Interviewer: The target is a DUF4347 domain-containing protein from Myxococcales, and the binder is an antibody Fv.

Target sequence: MSHVLVHLVGDGATREARRLVEHLQASRPAASIIQDELPPHAEVDTALTSASPESSAVCVSHGGPRGLGPDRERVWASAEELGLVFRGRRVYAYACDTAGGLDSLGARAVEAGIAVFVGHEGPITAPLPDEAMEMVESVASAAILGFIDGTDDERALRTLVLEAGDAYLPDDIPIDRAAITAGRPNFWTQSELFDKLAFSLRVHRGQ

Starting VH and VL: VH: EVQLQQSGPELVKPGASVKISCKASGYTFTSYQINWVKQSHGKSLEWIGNIYPGSGGTSYNQKFKGKATLTVDKSSTTAYMELRSLTSEDSAVYYCTRLLKRLGVFTYWGQGTTLTVSS VL: DIVMTQSHKFMSTSVGDRVSITCKASQDIGKYLAWYQQKPGQSPKLLIYSASWRYTGVPDRFTGSGSGTDFTFTISSVQAEDLAVYYCQQTYSTHTTFGGGTKLEIK

This is the structural model for those sequences.
Amino acid sequence: MSHVLVHLVGDGATREARRLVEHLQASRPAASIIQDELPPHAEVDTALTSASPESSAVCVSHGGPRGLGPDRERVWASAEELGLVFRGRRVYAYACDTAGGLDSLGARAVEAGIAVFVGHEGPITAPLPDEAMEMVESVASAAILGFIDGTDDERALRTLVLEAGDAYLPDDIPIDRAAITAGRPNFWTQSELFDKLAFSLRVHRGQ
Amino acid sequence: EVQLQQSGPELVKPGASVKISCKASGYTFTSYQINWVKQSHGKSLEWIGNIYPGSGGTSYNQKFKGKATLTVDKSSTTAYMELRSLTSEDSAVYYCTRLLKRLGVFTYWGQGTTLTVSS
Amino acid sequence: DIVMTQSHKFMSTSVGDRVSITCKASQDIGKYLAWYQQKPGQSPKLLIYSASWRYTGVPDRFTGSGSGTDFTFTISSVQAEDLAVYYCQQTYSTHTTFGGGTKLEIK
Repeated sequence: MSHVLVHLVGDGATREARRLVEHLQASRPAASIIQDELPPHAEVDTALTSASPESSAVCVSHGGPRGLGPDRERVWASAEELGLVFRGRRVYAYACDTAGGLDSLGARAVEAGIAVFVGHEGPITAPLPDEAMEMVESVASAAILGFIDGTDDERALRTLVLEAGDAYLPDDIPIDRAAITAGRPNFWTQSELFDKLAFSLRVHRGQ
Repeated sequence: EVQLQQSGPELVKPGASVKISCKASGYTFTSYQINWVKQSHGKSLEWIGNIYPGSGGTSYNQKFKGKATLTVDKSSTTAYMELRSLTSEDSAVYYCTRLLKRLGVFTYWGQGTTLTVSS
Repeated sequence: DIVMTQSHKFMSTSVGDRVSITCKASQDIGKYLAWYQQKPGQSPKLLIYSASWRYTGVPDRFTGSGSGTDFTFTISSVQAEDLAVYYCQQTYSTHTTFGGGTKLEIK
């Protein structure tokens, strides 16, 4: 399946997400990659139409109720603008706080014309050492790759994340939650992000 | 497609041993635990133990220590459970199942192997 | 061991009815609780994990709730194909344990 990758880069957090973008590209090469701070909407529209009428999109950016952006201050596209740029398409937004509830960015974006919006409720990142963040990004890629391959079912996408995270848990880690909580703060924070990636995942569908 | 295919029914005499196989396919065998579960006739499920196919490491329910031995053959992607010193109380259906470790749940199950210990 | 108790071994219901099955843990297990369905002649199938999350492929009529020691599994509108035994499982401990099962019979 054909897709376009849009990486909004405007601060340290979005710059560090380059590792995830590289992993996605190695696994499923996009028909077009746009890496820019505030790419013109027309450039993204052209990339999508040049790829195919049915191409999906993956956005890697900051998110929030007001839209997607390259940093915490600026908005590249509101819900209405997303509905124009990505009209009738499937979109995955790997960004914080895009899909929680009926008044979320994702819910309003499908009302504005997106066919399927996949995003996350609340935060999906935390400050961690680079090696731990690489693992978290690899786990996050499981849902994005499943989406690129045509999976839109929320529970199926969540299962992909849960299974991918399982590969990074040490074999000798018990499932005893009390022992995990008491003894392993850094591992626990990484495990919390795996949980957040899986349990924050939301799918909104248009009409 | 993930599949766990178990060996067929066994009819054995008291005091004997039996080895039940569980052939895994459709996933990377060494990346996920195999667990074994006992279901006595018309009764609840009992966890027997697990094995990590990558390392060969095992953990057992205390009730089954000395009764069950779990092994793997990585080249055939097959897990095995050996039950020894069989009695009529060992008559049951035995399942192999794959654990989703983060959640502690069993997401894929073999079809079950019926063991009957004649007395 | 953490003992999981399902107080009703059998429940009888009719198609279209709402039914709830309970499970009690012998200690606080948070939300680390799963529900399984076992239809006649079949292996168990995961329905609910972490007390309330439906696994993929599970119909919306199946829901779970509760935390701590008291848990409830609900079928909002029973269908004929829901004839099965339902088991709870604590996922809190490496030594996982199951409830005794509740057989749902459809009139």

Every structure and every binding outcome discussed here is a computer prediction, and nothing has been measured. Numbering runs sequentially along each chain. The first mutant combines Y52W in VH with Y49R/Y92F in VL. How does it fare?

Designer: It underperforms the starting design in silico by a wide margin, so the start remains the running best. In the start, VH Y52, in CDR-H2, hydrogen-bonds through its side chain to the backbone of the target's D171 and packs against that residue. VL Y49, a framework residue, packs on the target's F199, and VL Y92, in CDR-L3, lies against R177 and A178 and shares a backbone-to-backbone hydrogen bond with R177. For the mutant, the model finds no placement it can trust. One plausible culprit is Y49R, which puts a charge where an aromatic ring met F199, but the three mutations can't be separated.

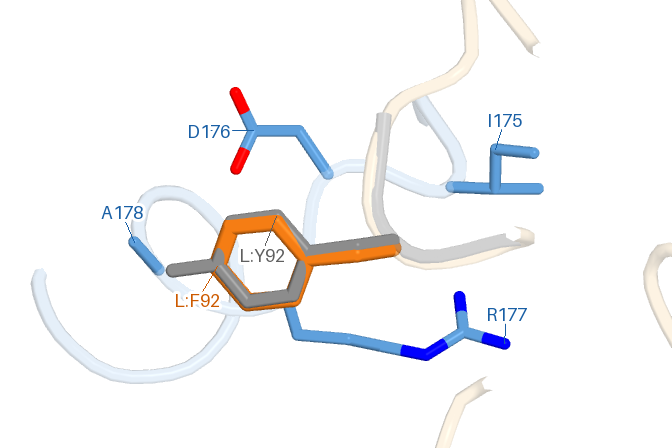
VL Y92F laid onto the earlier design's pose, with the old side chain gray, the new one orange and the target's I175, D176, R177 and A178 blue. Each close-up shows one of several predicted models, with close polar atoms joined by dashes; only those that persist from model to model count as bonds in the text.

Interviewer: Next is a single mutation at the same CDR-H2 position, Y52H in VH. What happens?

Designer: Y52H outperforms the start in silico and becomes the running best. The histidine still packs on the target's D171, but the tyrosine's hydrogen bond to the D171 backbone is gone. The contacts alone therefore don't explain the gain. Histidine can carry some positive charge, which may suit the acidic D171 and D172, though that is only an inference.

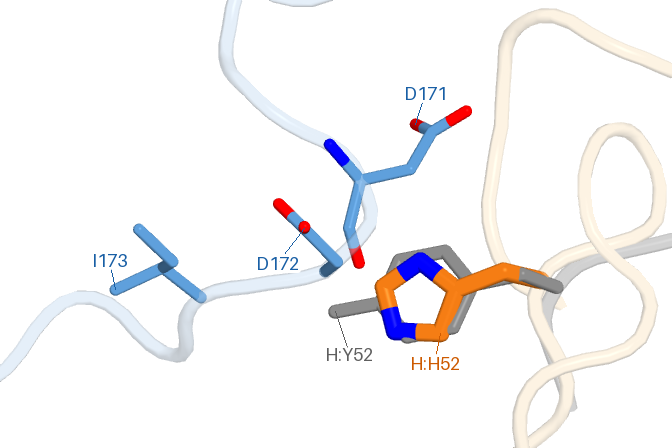
VH Y52H beside the target's D171, D172 and I173.

Interviewer: Now L100V in VH, in the middle of CDR-H3. Does the modelled interaction change?

Designer: It gets weaker, so L100V is dropped. Leucine 100 packs on the target's L162, E163 and D166, and the valine makes only marginal contact with them. VH L103 and VL Y49 both pick up packing on L162, evidently without making up the difference. The likely reason is size: valine is a shorter side chain and fills less of the space.

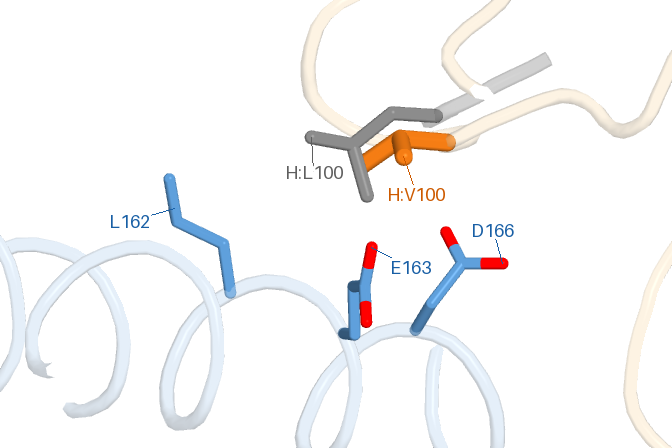
VH L100V with the target's L162, E163 and D166.

Interviewer: On the light chain, T94N changes a CDR-L3 residue. What does the prediction say?

Designer: T94N comes out level with the running best, and it isn't carried forward. The threonine rests on the target's P174, while the asparagine rests on the neighboring I175, and VL Y92 gains a contact with D176. Both side chains are small, polar and uncharged, so it is perhaps unsurprising that one contact simply replaces another.

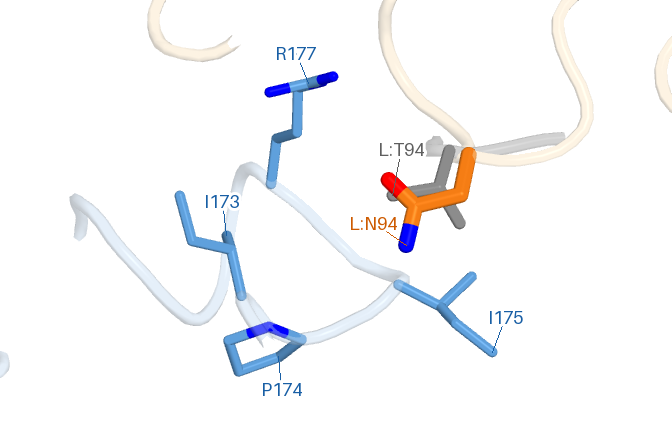
VL T94N near the target's I173, P174, I175 and R177.

Interviewer: R54I in VL swaps a charged CDR-L2 residue for a greasy one. Where does it land?

Designer: Ahead of the running best in silico, and it takes over that role. Arginine 54 packs on the target's R155 but also sets one positive charge near another. Isoleucine keeps the packing and removes the likely repulsion, which is the simplest reading of the gain. Around it, VH L103 and VL Y49 now pack on L162 and VL T56 on T159, while VL Y55 loses a backbone hydrogen bond to R155.

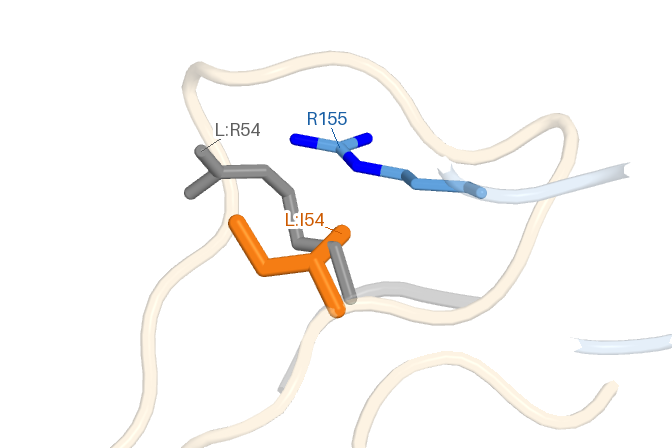
VL R54I against the target's R155.

Interviewer: The next mutant joins R102Y in VH, in CDR-H3, with Y32W/T94D in VL, in CDR-L1 and CDR-L3. What is the result?

Designer: The modelled interaction gets stronger, and all three mutations go into the running best. In VH, R102 has a salt bridge with the target's D195 and packs on G165, L169 and F194. Tyrosine gives up the salt bridge but packs on I180, S191, F194 and D195, and its backbone hydrogen-bonds to both D166 and R177. In VL, Y32 only packs on R177; W32 adds I180, a hydrogen bond to the R177 backbone and another to T181. VL T94 scarcely meets the target, whereas D94 packs on P174 and forms a salt bridge with R177. Opposite charges make that last change easy to rationalize, but the group was scored together, so no single mutation earns the credit.

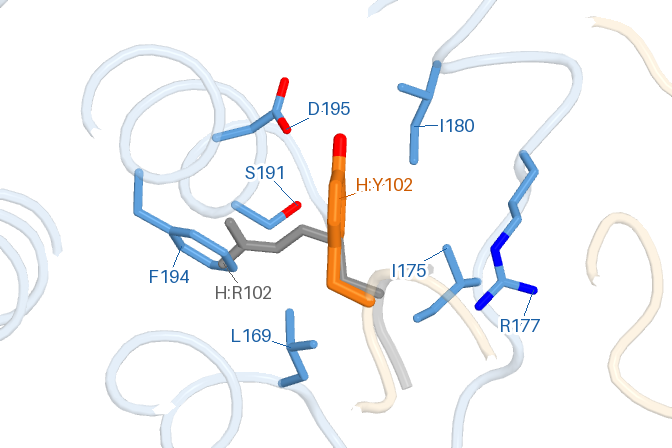
VH R102Y with the target's L169, I175, R177, I180, S191, F194 and D195.

Interviewer: Y92L in VL takes the aromatic ring out of that CDR-L3 position. Does it matter?

Designer: Not noticeably: Y92L is on a par with the running best, which stays as it is. Tyrosine and leucine both pack on the target's R177 and A178. What this spot seems to use is a sizeable nonpolar surface, and either side chain offers one.

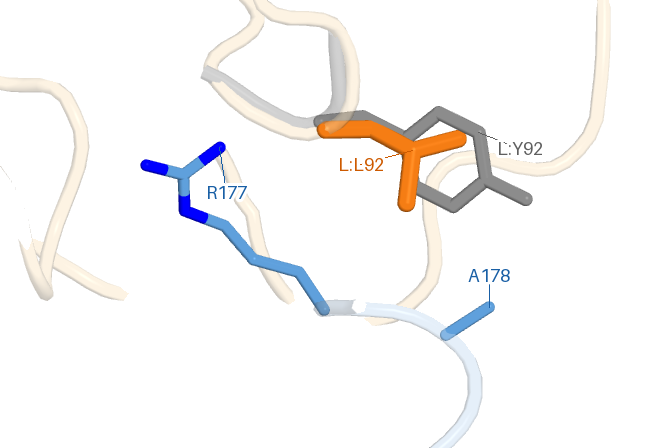
VL Y92L over the target's R177 and A178.

Interviewer: Then Y32R/H52R in VH places arginines in CDR-H1 and CDR-H2 together. How does the pair do?

Designer: The pair outperforms the running best in silico, and both arginines are carried forward. Y32 hydrogen-bonds to the backbone of the target's E163 and packs on D166. R32 keeps that hydrogen bond and adds a salt bridge with the E163 side chain. H52 packs on D171 and hydrogen-bonds to it; R52 still packs there and forms a salt bridge with D172. VH Y102 loses its packing on S191 and D195. Positive charge facing acidic residues is the natural explanation, although the contribution of each arginine remains unknown.

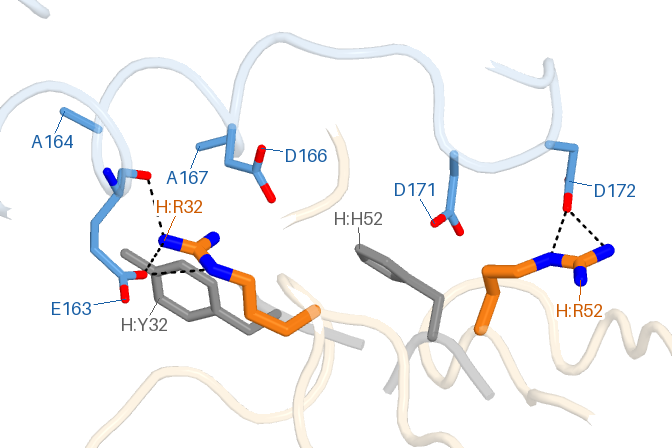
VH Y32R/H52R facing the target's E163, A164, D166, A167, D171 and D172.

Interviewer: Y55R in VL puts an arginine in CDR-L2. What does the model make of it?

Designer: Y55R underperforms by a large margin and is rejected. Tyrosine 55 packs on the target's T159, but the arginine finds no lasting contact. Nearby packing goes too: VL T56 leaves T159, VH L103 leaves L162 and VH Y102 leaves F194. The target's R155 and R158 lie under neighboring CDR-L2 residues, so an added positive charge is probably unwelcome here.

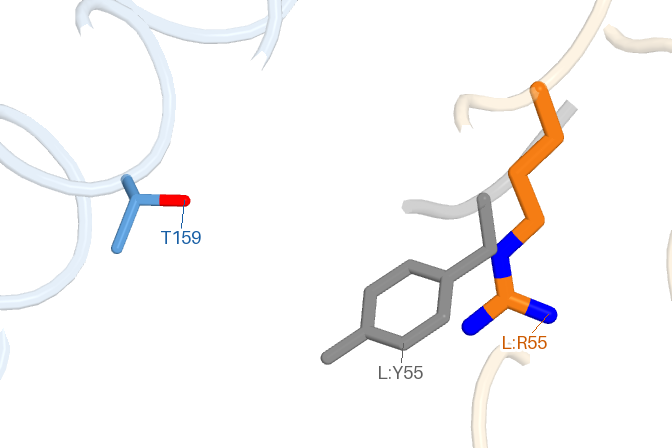
VL Y55R next to the target's T159.

Interviewer: The next mutant is K101W in VH, in CDR-H3, plus Y49I/W53Y in VL. How does it compare?

Designer: Far worse in silico than the running best, which is unchanged. The model can't place this mutant with any confidence. In the running best, the side chain of K101 hydrogen-bonds to the backbone of the target's P170, D171 and I173, its backbone bonds to D166 and R177, and it packs on L169 and I175. VL Y49 packs on L162 and F199, and VL W53 on R158 and F199. Tryptophan lacks lysine's flexible, charged end, so it probably can't replace that bonding, but the mutant doesn't show which mutation does the damage.

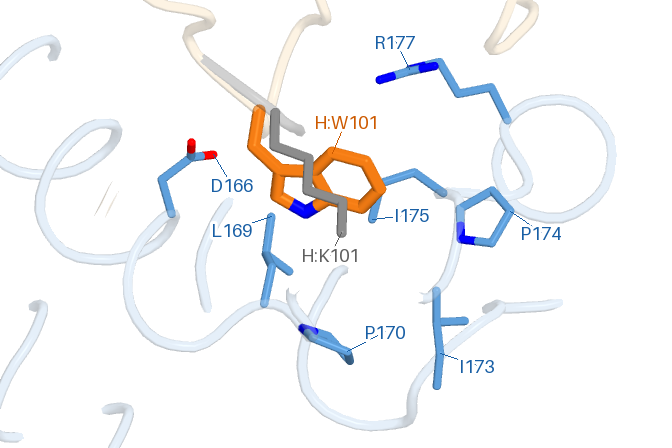
VH K101W laid onto the earlier design's pose, with the target's D166, L169, P170, I173, P174, I175 and R177.

Interviewer: What about T56G in VL, again in CDR-L2?

Designer: The modelled interaction gets weaker, and the threonine stays. T56 packs on the target's R155 and T159, and glycine merely grazes that surface. Elsewhere, VH Y102 gains packing on S191 while VL D94 loses its packing on P174. With no side chain, glycine has little to pack with, which likely accounts for the drop.

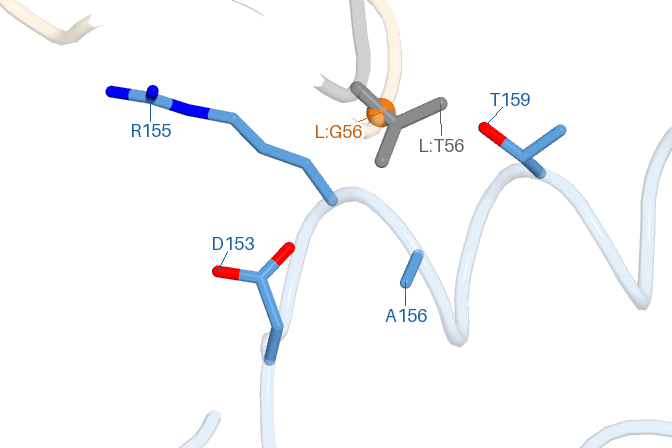
VL T56G by the target's D153, R155, A156 and T159.

Interviewer: L100V/L103V in VH now comes with Y92F in VL. What is the outcome?

Designer: A steep predicted loss, so none of the three is kept. Leucine 100 packs on the target's L162, E163 and D166, L103 on L162, and VL Y92 on R177 and A178; the mutant yields no dependable pose. L100V alone already weakened an earlier running best, so trimming both leucines may well hurt more. Still, the share due to L103V or Y92F can't be read from this mutant.

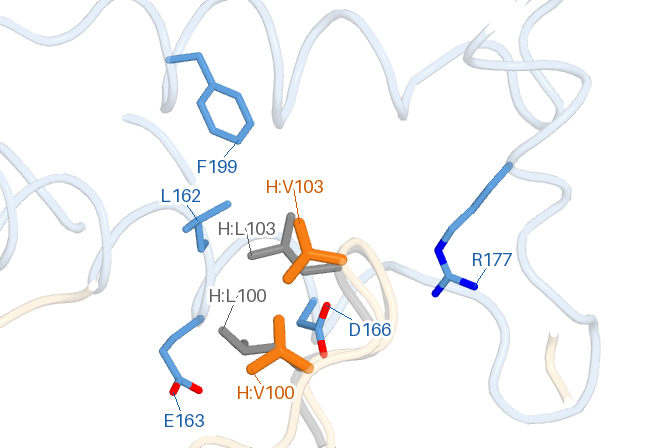
VH L100V/L103V laid onto the earlier design's pose, with the target's L162, E163, D166, R177 and F199.

Interviewer: Y102L in VH is paired with W32F/I54V in VL. Does the combination help or hurt?

Designer: It hurts: the mutant underperforms the running best in silico and is set aside. VH L102 loses the packing on the target's I180, Q190 and F194 and the backbone hydrogen bond to D166, though it touches L169, S191 and D195. VL F32 still packs on R177 but misses I180 and the hydrogen bond to T181, which phenylalanine has no polar group to make. V54 packs on R155 just as I54 does. VH R32 even gains a salt bridge with D166, which doesn't rescue the result. The blame can't be divided.

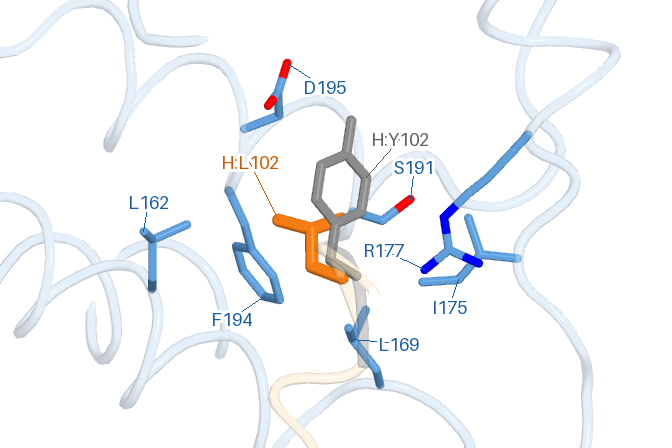
VH Y102L with the target's L162, L169, I175, R177, S191, F194 and D195.

Interviewer: And T91Y in VL, in CDR-L3?

Designer: T91Y falls far behind the running best and isn't adopted. The backbone of T91 hydrogen-bonds to the target's R177, and with tyrosine the model no longer settles on a credible pose. Since the bond comes from the backbone, the side chain's bulk is the likelier problem: tyrosine is much larger than threonine.

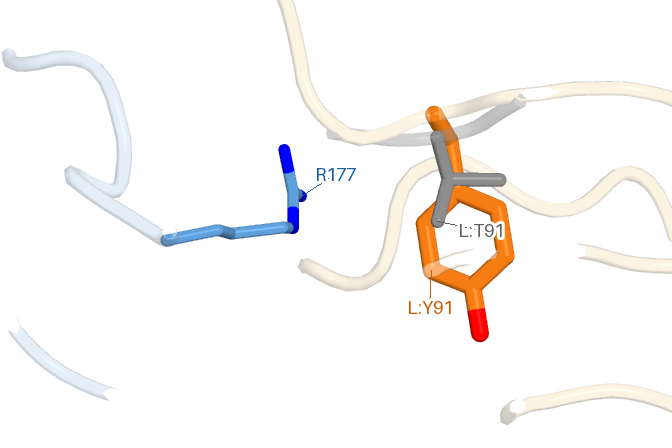
VL T91Y laid onto the earlier design's pose, near the target's R177.

Interviewer: So which design stands at the end?

Designer: The one carrying Y32R/Y52R/R102Y in VH and Y32W/R54I/T94D in VL. It is predicted to be far better than the start.

Final VH and VL: VH: EVQLQQSGPELVKPGASVKISCKASGYTFTSRQINWVKQSHGKSLEWIGNIRPGSGGTSYNQKFKGKATLTVDKSSTTAYMELRSLTSEDSAVYYCTRLLKYLGVFTYWGQGTTLTVSS VL: DIVMTQSHKFMSTSVGDRVSITCKASQDIGKWLAWYQQKPGQSPKLLIYSASWIYTGVPDRFTGSGSGTDFTFTISSVQAEDLAVYYCQQTYSDHTTFGGGTKLEIK

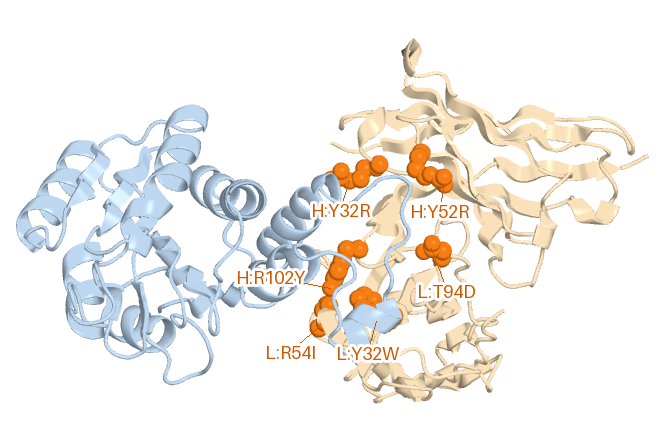
The whole final complex, with the target pale blue, the binder pale orange and the side chains that differ from the start as orange spheres.

Interviewer: What does this target want from a binder?

Designer: The predictions favor matching charge to each patch. VH 32 and 52 face the acidic E163, D171 and D172 and do well as arginines, though they were tested as a pair. VL 54 and 55 sit near R155 and T159, where arginine is best avoided: a nonpolar residue is favored at 54, and tyrosine at 55. VL 94 tolerates small polar residues, and aspartate can pair with R177, though its gain came in company.

For packing, VH 100 wants leucine's full size, and VL 56 needs more than glycine. VL 92 accepts tyrosine or leucine. VL 91 should stay small. Large aromatics look favorable at VH 102 and VL 32, but only grouped mutations support that. Keeping VH K101 and L103 and VL Y49 and W53 is the cautious choice, because changes there appear only in mutants that fail as a group.